# Designing a minibinder for UPF0102 protein C8D92_10115

The target is UPF0102 protein C8D92_10115 from Gammaproteobacteria; the sequence used may be one domain of it. Its binding site combines a helix bearing polar and hydrophobic side chains with neighboring strands and loops.

Target sequence: MTQQPREGRRQTGQAAEEAAERYLRRRGLRIVSRNFHCRGGEVDIIGYDEKQLVFVEVRYRGQGSLEGALESVTVRKQQRLIRAASWFLQRHRLWDTPCRFDVLAMTPGRIRRYRAQWIQNAFQVTD

Starting binder: MDEEIEKFILSIAFDFFDERGTSKLKKAFKKKLKKVVKKSGRKYSLLYYIKLAARIVYELIKES

This is the structural model for those sequences.
């Protein structure tokens, strides 16, 4: 069995993002923004889980467990997510909306499909 | 409010001001934030402070 090397254009990264969006949508997330960027911050997916606004960081782990994805969500990464969320809330005047921060860990499946693990409230602070 | 959390909230607010972040605006932000925090006396979540900061910055920019 031979693994194909990645092409120079990182096509797999876009495929993983599309798979993440599909997974979340099937699980009830109404996606309202993708790849939101601001000064000092970024968020991969923003959507509503019922009434709650959810900021999702998608982590792509090549092999192994969920623990690697959680370990990679450092204080610096959390600050970047919080900054992006803050900009989004300010821009849309949503500061009275319940919010949370989730991580979606995307790993290889056992039969070459992605396996997604949706960790809700990965570093959530409740209102 | 924890001093480290306050520094983080200030950095977020100052990012919102961007190049408009004069010392007057930053001082006004700190004053407004301290008044709200002092009034509550309660431990608040980080997300609460972020939402508060966003509202205060919005008000200050609109006023300026």
């Amino acid at each position: 069995m031979t693994q194909q090397p990645r092409e120079g254009r990182r096509q797999t990264g876009q495929a993983a993002e599309e798979a993440a969006e599909r997974y979340l949508r099937r699980r009830g997330l109404r996606i309202v923004s993708r790849n939101f960027h601001c000064r000092g911050g970024e968020v991969d997916i923003i959507g509503y889980d019922e009434k709650q606004l959810v900021f999702v960081e998608v982590r792509y782990r090549g092999q192994g467990s969920l623990e690697g994805a959680l370990e990679s969500v450092t204080v610096r990464k959390q600050q970047r997510l919080i900054r992006a969320a803050s900009w989004f809330l300010q821009r849309h005047r949503l500061w009275d909306t319940p919010c949370r921060f989730d991580v979606l860990a995307m790993t290889p499946g056992r039969i070459r499909r992605y396996r997604a693990q949706w960790i809700q409230n990965a570093f959530q602070v409740t209102d | 409010m924890d001093e480290e959390i306050e520094k983080f909230i200030l950095s977020i607010a100052f990012d919102f001001f961007d190049e408009r972040g004069t010392s007057k605006l930053k001082k006004a932000f700190k004053k407004k934030l301290k008044k709200v925090v002092k009034k509550s006396g309660r431990k608040y979540s980080l997300l609460y402070y972020i939402k508060l900061a966003a509202r205060i910055v919005y008000e200050l920019i609109k006023e300026s």

The 64-residue binder meets the site with helices 1 and 3. Mutations are always in the binder, while R39 and all residues numbered above 64 belong to the target. Each design is built on, and compared with, the current lead. Nothing here is measured in a lab: the structures are predicted, and each effect is judged by a computed interface score.

## Design 1: I50V and R55K

What do two conservative changes in helix 3 do?

Result: This design ranks far higher and becomes the current lead, so both mutations carry forward. I50 packs against target I82 and S86, whereas the smaller V50 keeps only S86. K55 rests on target W95, as arginine did. These contacts do not explain the gain, and neither mutation can be credited alone.

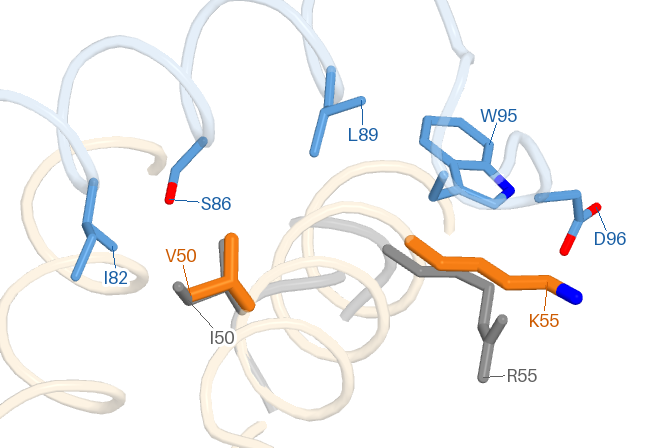
I50V and R55K near target I82, S86 and W95, with old side chains gray, new ones orange and target residues blue. Throughout, dashed lines are the polar contacts of just the one model drawn; only those that persist from model to model count as bonds in the text.

## Design 2: Y58M

Can methionine stand in for tyrosine in helix 3?

Result: Y58M is predicted to bind far worse. Y58 hydrogen-bonds to target R93 and lies against R93 and W95, while M58 only grazes Q90 and W95. Binder D18 also loses its salt bridge with target R39. The flat ring and its hydroxyl probably both matter.

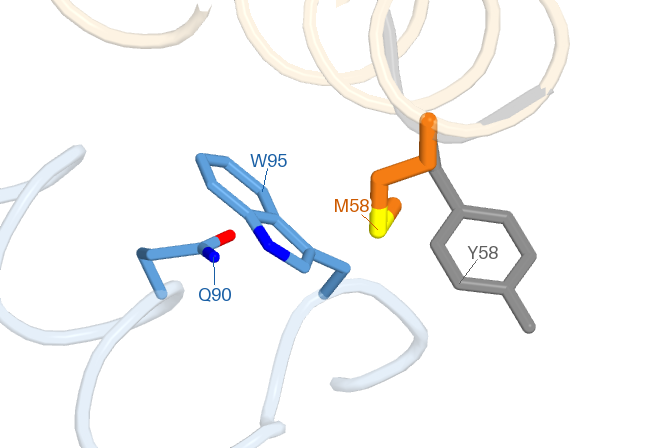
Y58M near target Q90 and W95, with the old binder laid onto the new pose.

## Design 3: F8Y and K51M

What follows from adding a hydroxyl in helix 1 and removing a charge in helix 3?

Result: The pair ranks far lower, with no reliable placement of the binder. In the current lead, F8 covers target Q79 and I82, and K51 lies along W95 and C99 while hydrogen-bonding to the T97 backbone. Methionine cannot donate that bond, which may contribute.

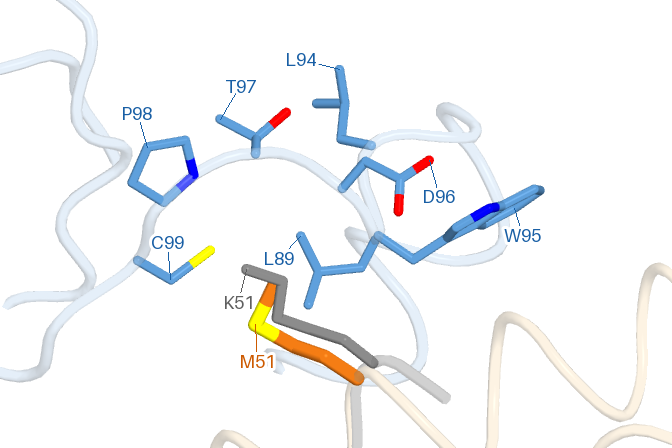
K51M near target W95, T97 and C99.

## Design 4: A54Y and Y58W

How do larger aromatic side chains fare on helix 3?

Result: They are predicted to destabilize the complex severely, and the binding pose becomes uncertain. Little A54 sits against target Q90, one turn from where Y58 meets R93 and W95. Enlarging both may crowd this patch.

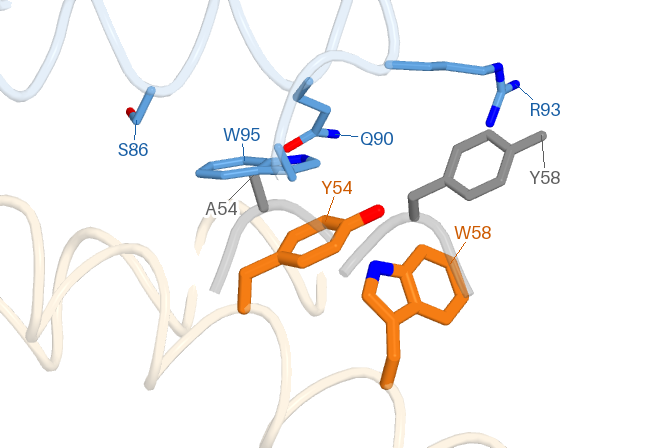
A54Y and Y58W near target Q90, R93 and W95.

## Design 5: I12Q and Y58W

What if tryptophan at 58 comes with glutamine in helix 1?

Result: The design is inferior by the score. W58 keeps the packing on target R93 and W95 but lacks tyrosine's hydrogen bond. Position 12 shifts from target R83 to S86, and binder S11 loses its hydrogen bond to R83. Since W58 allows a defined pose here, A54Y is the likelier source of the uncertainty in design 4.

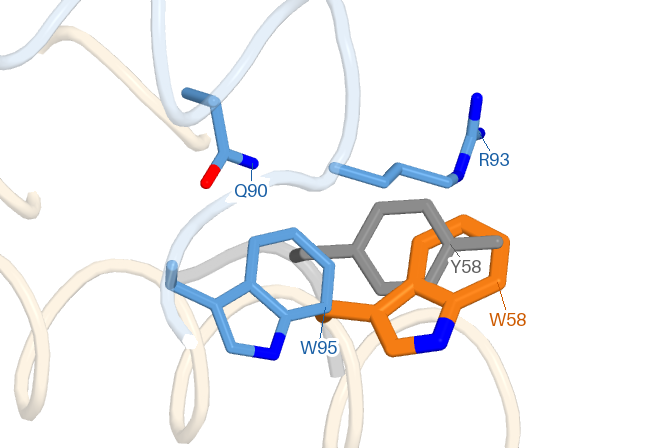
Y58W near target Q90, R93 and W95.

## Design 6: F8S and F16H

Can polar residues replace the phenylalanines at 8 and 16?

Result: These mutations are predicted to impair binding. S8 hardly reaches target Q79 and leaves I82, both of which F8 covers. H16 keeps phenylalanine's contacts with W87 and Q90 and turns the S86 contact into a hydrogen bond. That bond may not repay the lost hydrophobic surface.

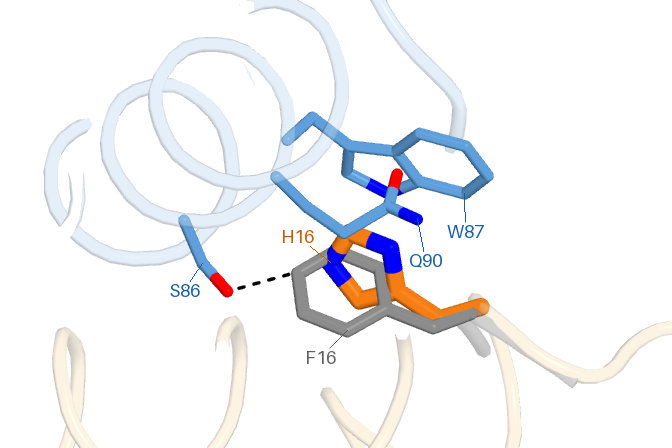
F16H near target S86, W87 and Q90.

## Design 7: D18E and Y58H

What comes of a longer acid and a smaller ring?

Result: The combination ranks lower. Position 18 trades its salt bridge with target R39 for packing on W87. H58 still lies against R93 and W95 but makes no hydrogen bond to R93. Either loss could be responsible.

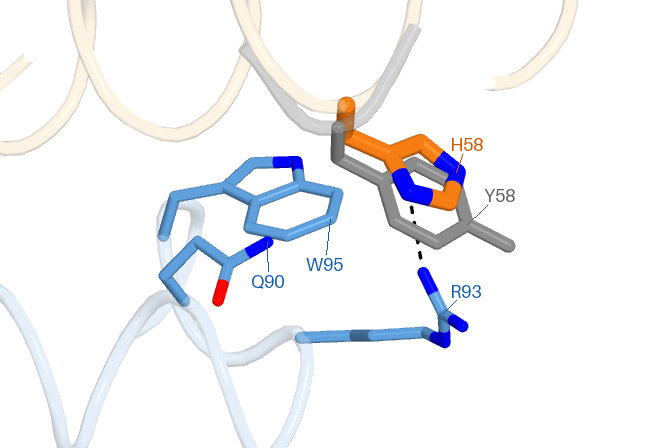
Y58H near target Q90, R93 and W95.

## Design 8: S11A and D15S

How does helix 1 fare without this hydroxyl and carboxylate?

Result: Predicted binding is far worse. In the current lead, S11 hydrogen-bonds to target R83, while D15 forms a salt bridge with R83 and a backbone hydrogen bond with R39. A11 has no lasting target contact, and S15 merely brushes W87. Leaving the positive R83 without these partners is the likely cost.

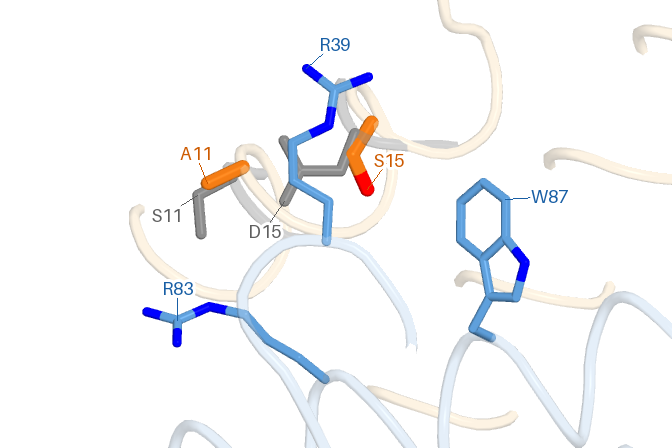
S11A and D15S near target R39, R83 and W87.

## Design 9: V50M and K51I

What happens with methionine and isoleucine side by side in helix 3?

Result: By the score this is far inferior, and no dependable pose emerges. Methionine may be too long for the place V50 occupies against target S86. Isoleucine cannot reproduce the hydrogen bond from K51 to the target T97 backbone.

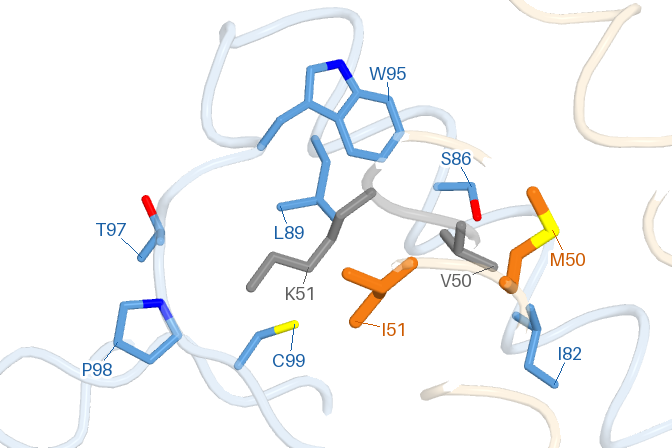
V50M and K51I near target S86, W95 and T97.

## Design 10: F8Y

What does tyrosine at 8 do by itself?

Result: It is predicted to bind worse. Y8 retains the packing on target Q79 and I82 and adds a hydrogen bond to the Q79 backbone, but binder I12 loses contact with R83. An added hydrogen bond need not be a net gain. The drop is milder than in design 3, suggesting that K51M contributes there.

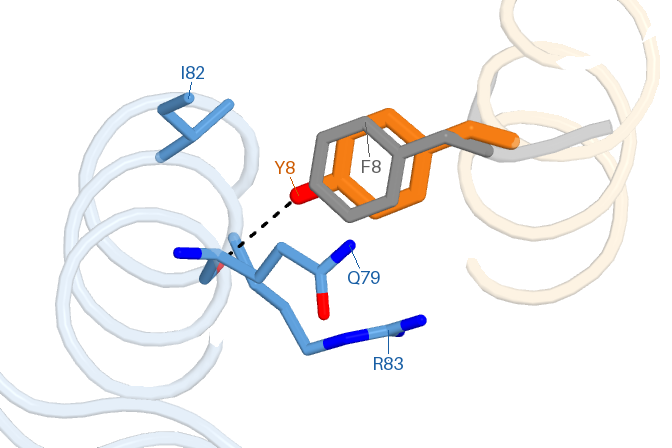
F8Y near target Q79, I82 and R83.

## Design 11: A54P

How does proline fare within helix 3?

Result: A54P ranks lower. Proline keeps alanine's contact with target Q90 and adds W95, and binder K55 gains a salt bridge with D96. These gains do not explain the drop. Proline lacks the backbone NH a helix uses, so strain is a plausible cause.

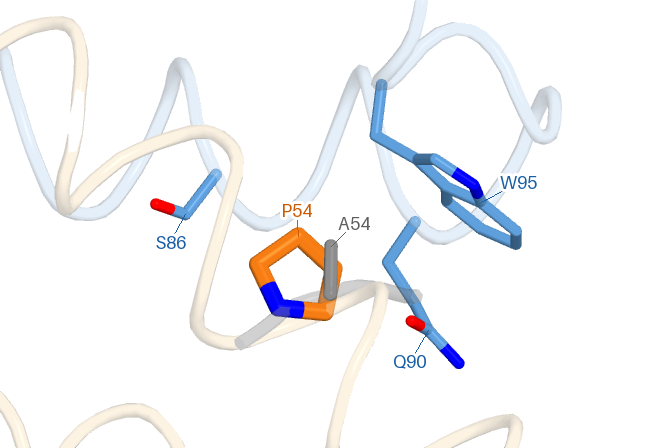
A54P near target S86, Q90 and W95.

## Design 12: F8Y, D15K and K51R

What if tyrosine at 8 comes with a charge reversal and an arginine?

Result: The trio is predicted to impair binding greatly, leaving the binder's position unresolved. D15K puts a positive charge where aspartate pairs with target R83, so repulsion is likely. F8Y is already unfavorable alone, and the effect of K51R beside target T97 cannot be separated out.

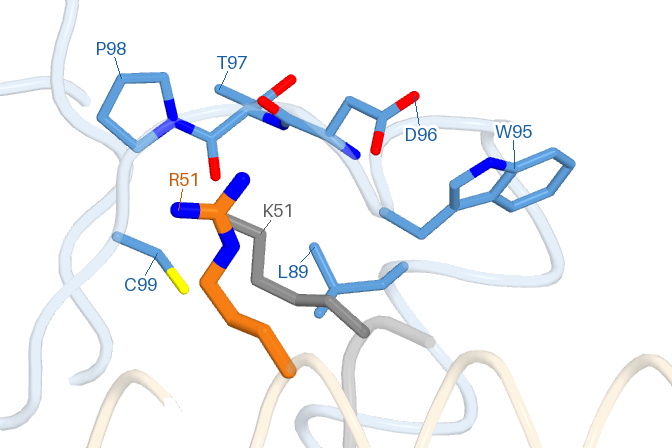
K51R near target W95, T97 and C99.

## Design 13: D15E and Y58M

What does a longer acid at 15 do alongside methionine at 58?

Result: This design ranks far lower and has no trustworthy pose. Glutamate keeps the charge that suits target R83, though with a different reach. Y58M, which removes the ring against R93 and W95, causes a large drop alone, so little can be concluded about D15E.

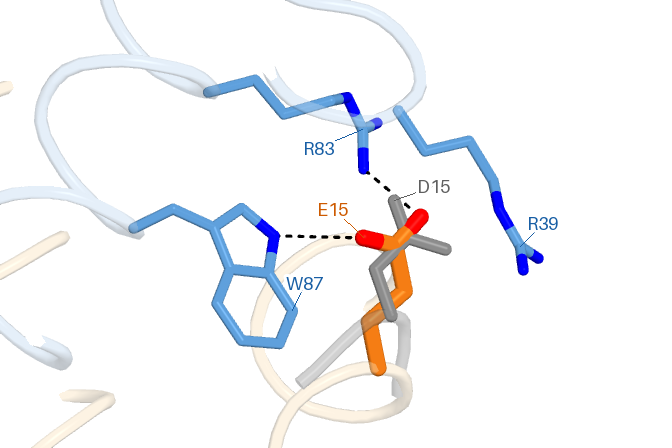
D15E near target R39, R83 and W87.

## Design 14: F8V and L46P

What happens when both helices change beside target I82?

Result: A large destabilization of the complex is predicted, with no settled arrangement. F8 and L46 both pack against I82 in the current lead. Valine offers less surface than phenylalanine, and proline may distort the start of helix 3.

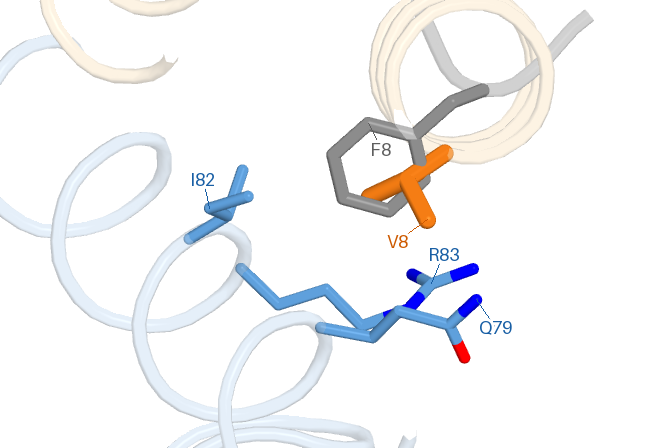
F8V near target Q79, I82 and R83.

## Design 15: I5T, K51R and A53G

How does arginine at 51 fare with two mutations outside the interface?

Result: The design is predicted to bind better and becomes the current lead, keeping all three mutations. R51 preserves lysine's W95 contact and hydrogen bond to the T97 backbone, while exchanging target C99 for L89. Positions 5 and 53 make no sustained target contact before or after. Binder E19 gains W87, and D18 loses its R39 salt bridge. No mutation is isolated, but R51 looks an unlikely culprit in design 12.

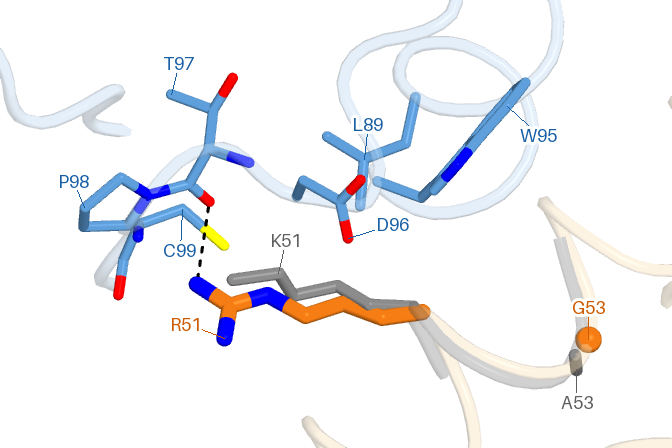
K51R and A53G near target L89, W95 and T97.

## Design 16: F8W, L47K and K55E

What do a larger ring and two charge changes do?

Result: They rank far lower, and the binder cannot be placed with confidence. L47K puts a charge where leucine meets the largely hydrophobic target residues C99, F101 and V125. W8 may crowd Q79, I82 and R83, while K55E brings an acid to W95, near the acidic D96. Any of these could contribute.

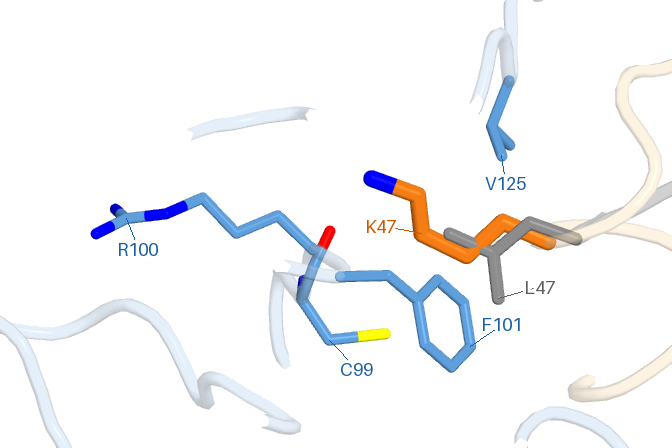
L47K near target C99, F101 and V125, with the variant laid onto the earlier design's pose.

## Design 17: V57T

What does swapping a methyl for a hydroxyl in helix 3 do?

Result: V57T is superior by the score and becomes the current lead. Threonine packs against target Q90 just as valine does, and binder L47 loses contact with F101. A polar group may suit the neighboring glutamine, but no new hydrogen bond appears, and the contacts leave the gain unexplained.

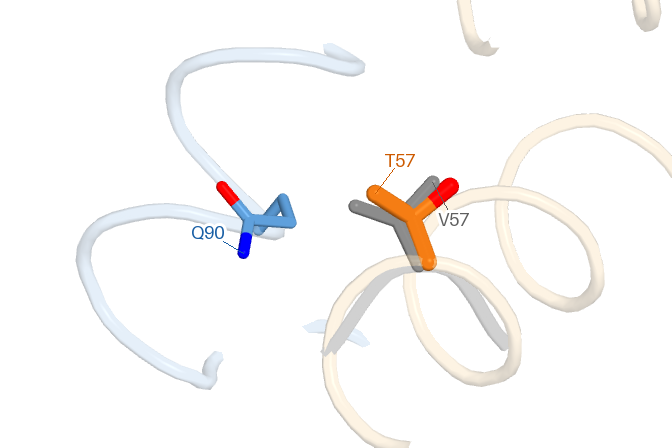
V57T beside target Q90.

## The overall best design

Design 17 ranks highest, far above the start, with a confidently predicted interface. It carries I5T, I50V, K51R, A53G, R55K and V57T.

Final binder: MDEETEKFILSIAFDFFDERGTSKLKKAFKKKLKKVVKKSGRKYSLLYYVRLGAKITYELIKES

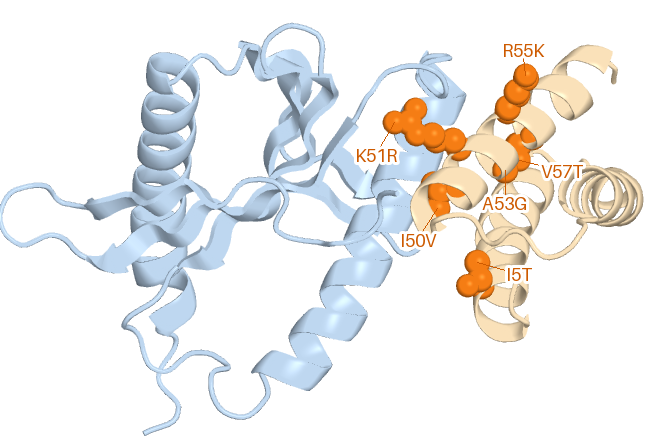
The final complex, with the target pale blue, the binder pale orange and side chains that differ from the start as orange spheres.

## What this target wants from a binder

On helix 1, the predictions favor phenylalanine at 8 against target Q79 and I82, and a hydroxyl at 11 with an acid at 15 for R83. Hydrophobic I12 and F16 cover the stretch from R83 to Q90, and E19 pairs with target R91 in the final model.

On helix 3, they favor leucine at 47 against C99 and V125, compact residues at 50 and 54 against the target helix, and threonine at 57 beside Q90. Position 51 appears to need a long hydrogen-bond donor, lysine or arginine, for the T97 backbone. K55 lies on W95, and tyrosine at 58 supplies both a ring for W95 and a hydrogen bond to R93.

The predictions argue against tyrosine at 8, methionine at 58 and proline at 54, each tested alone. Combined mutations also suggest avoiding bulk at 50 or 54, a charge at 47, a nonpolar residue at 51 and a positive charge facing target R83.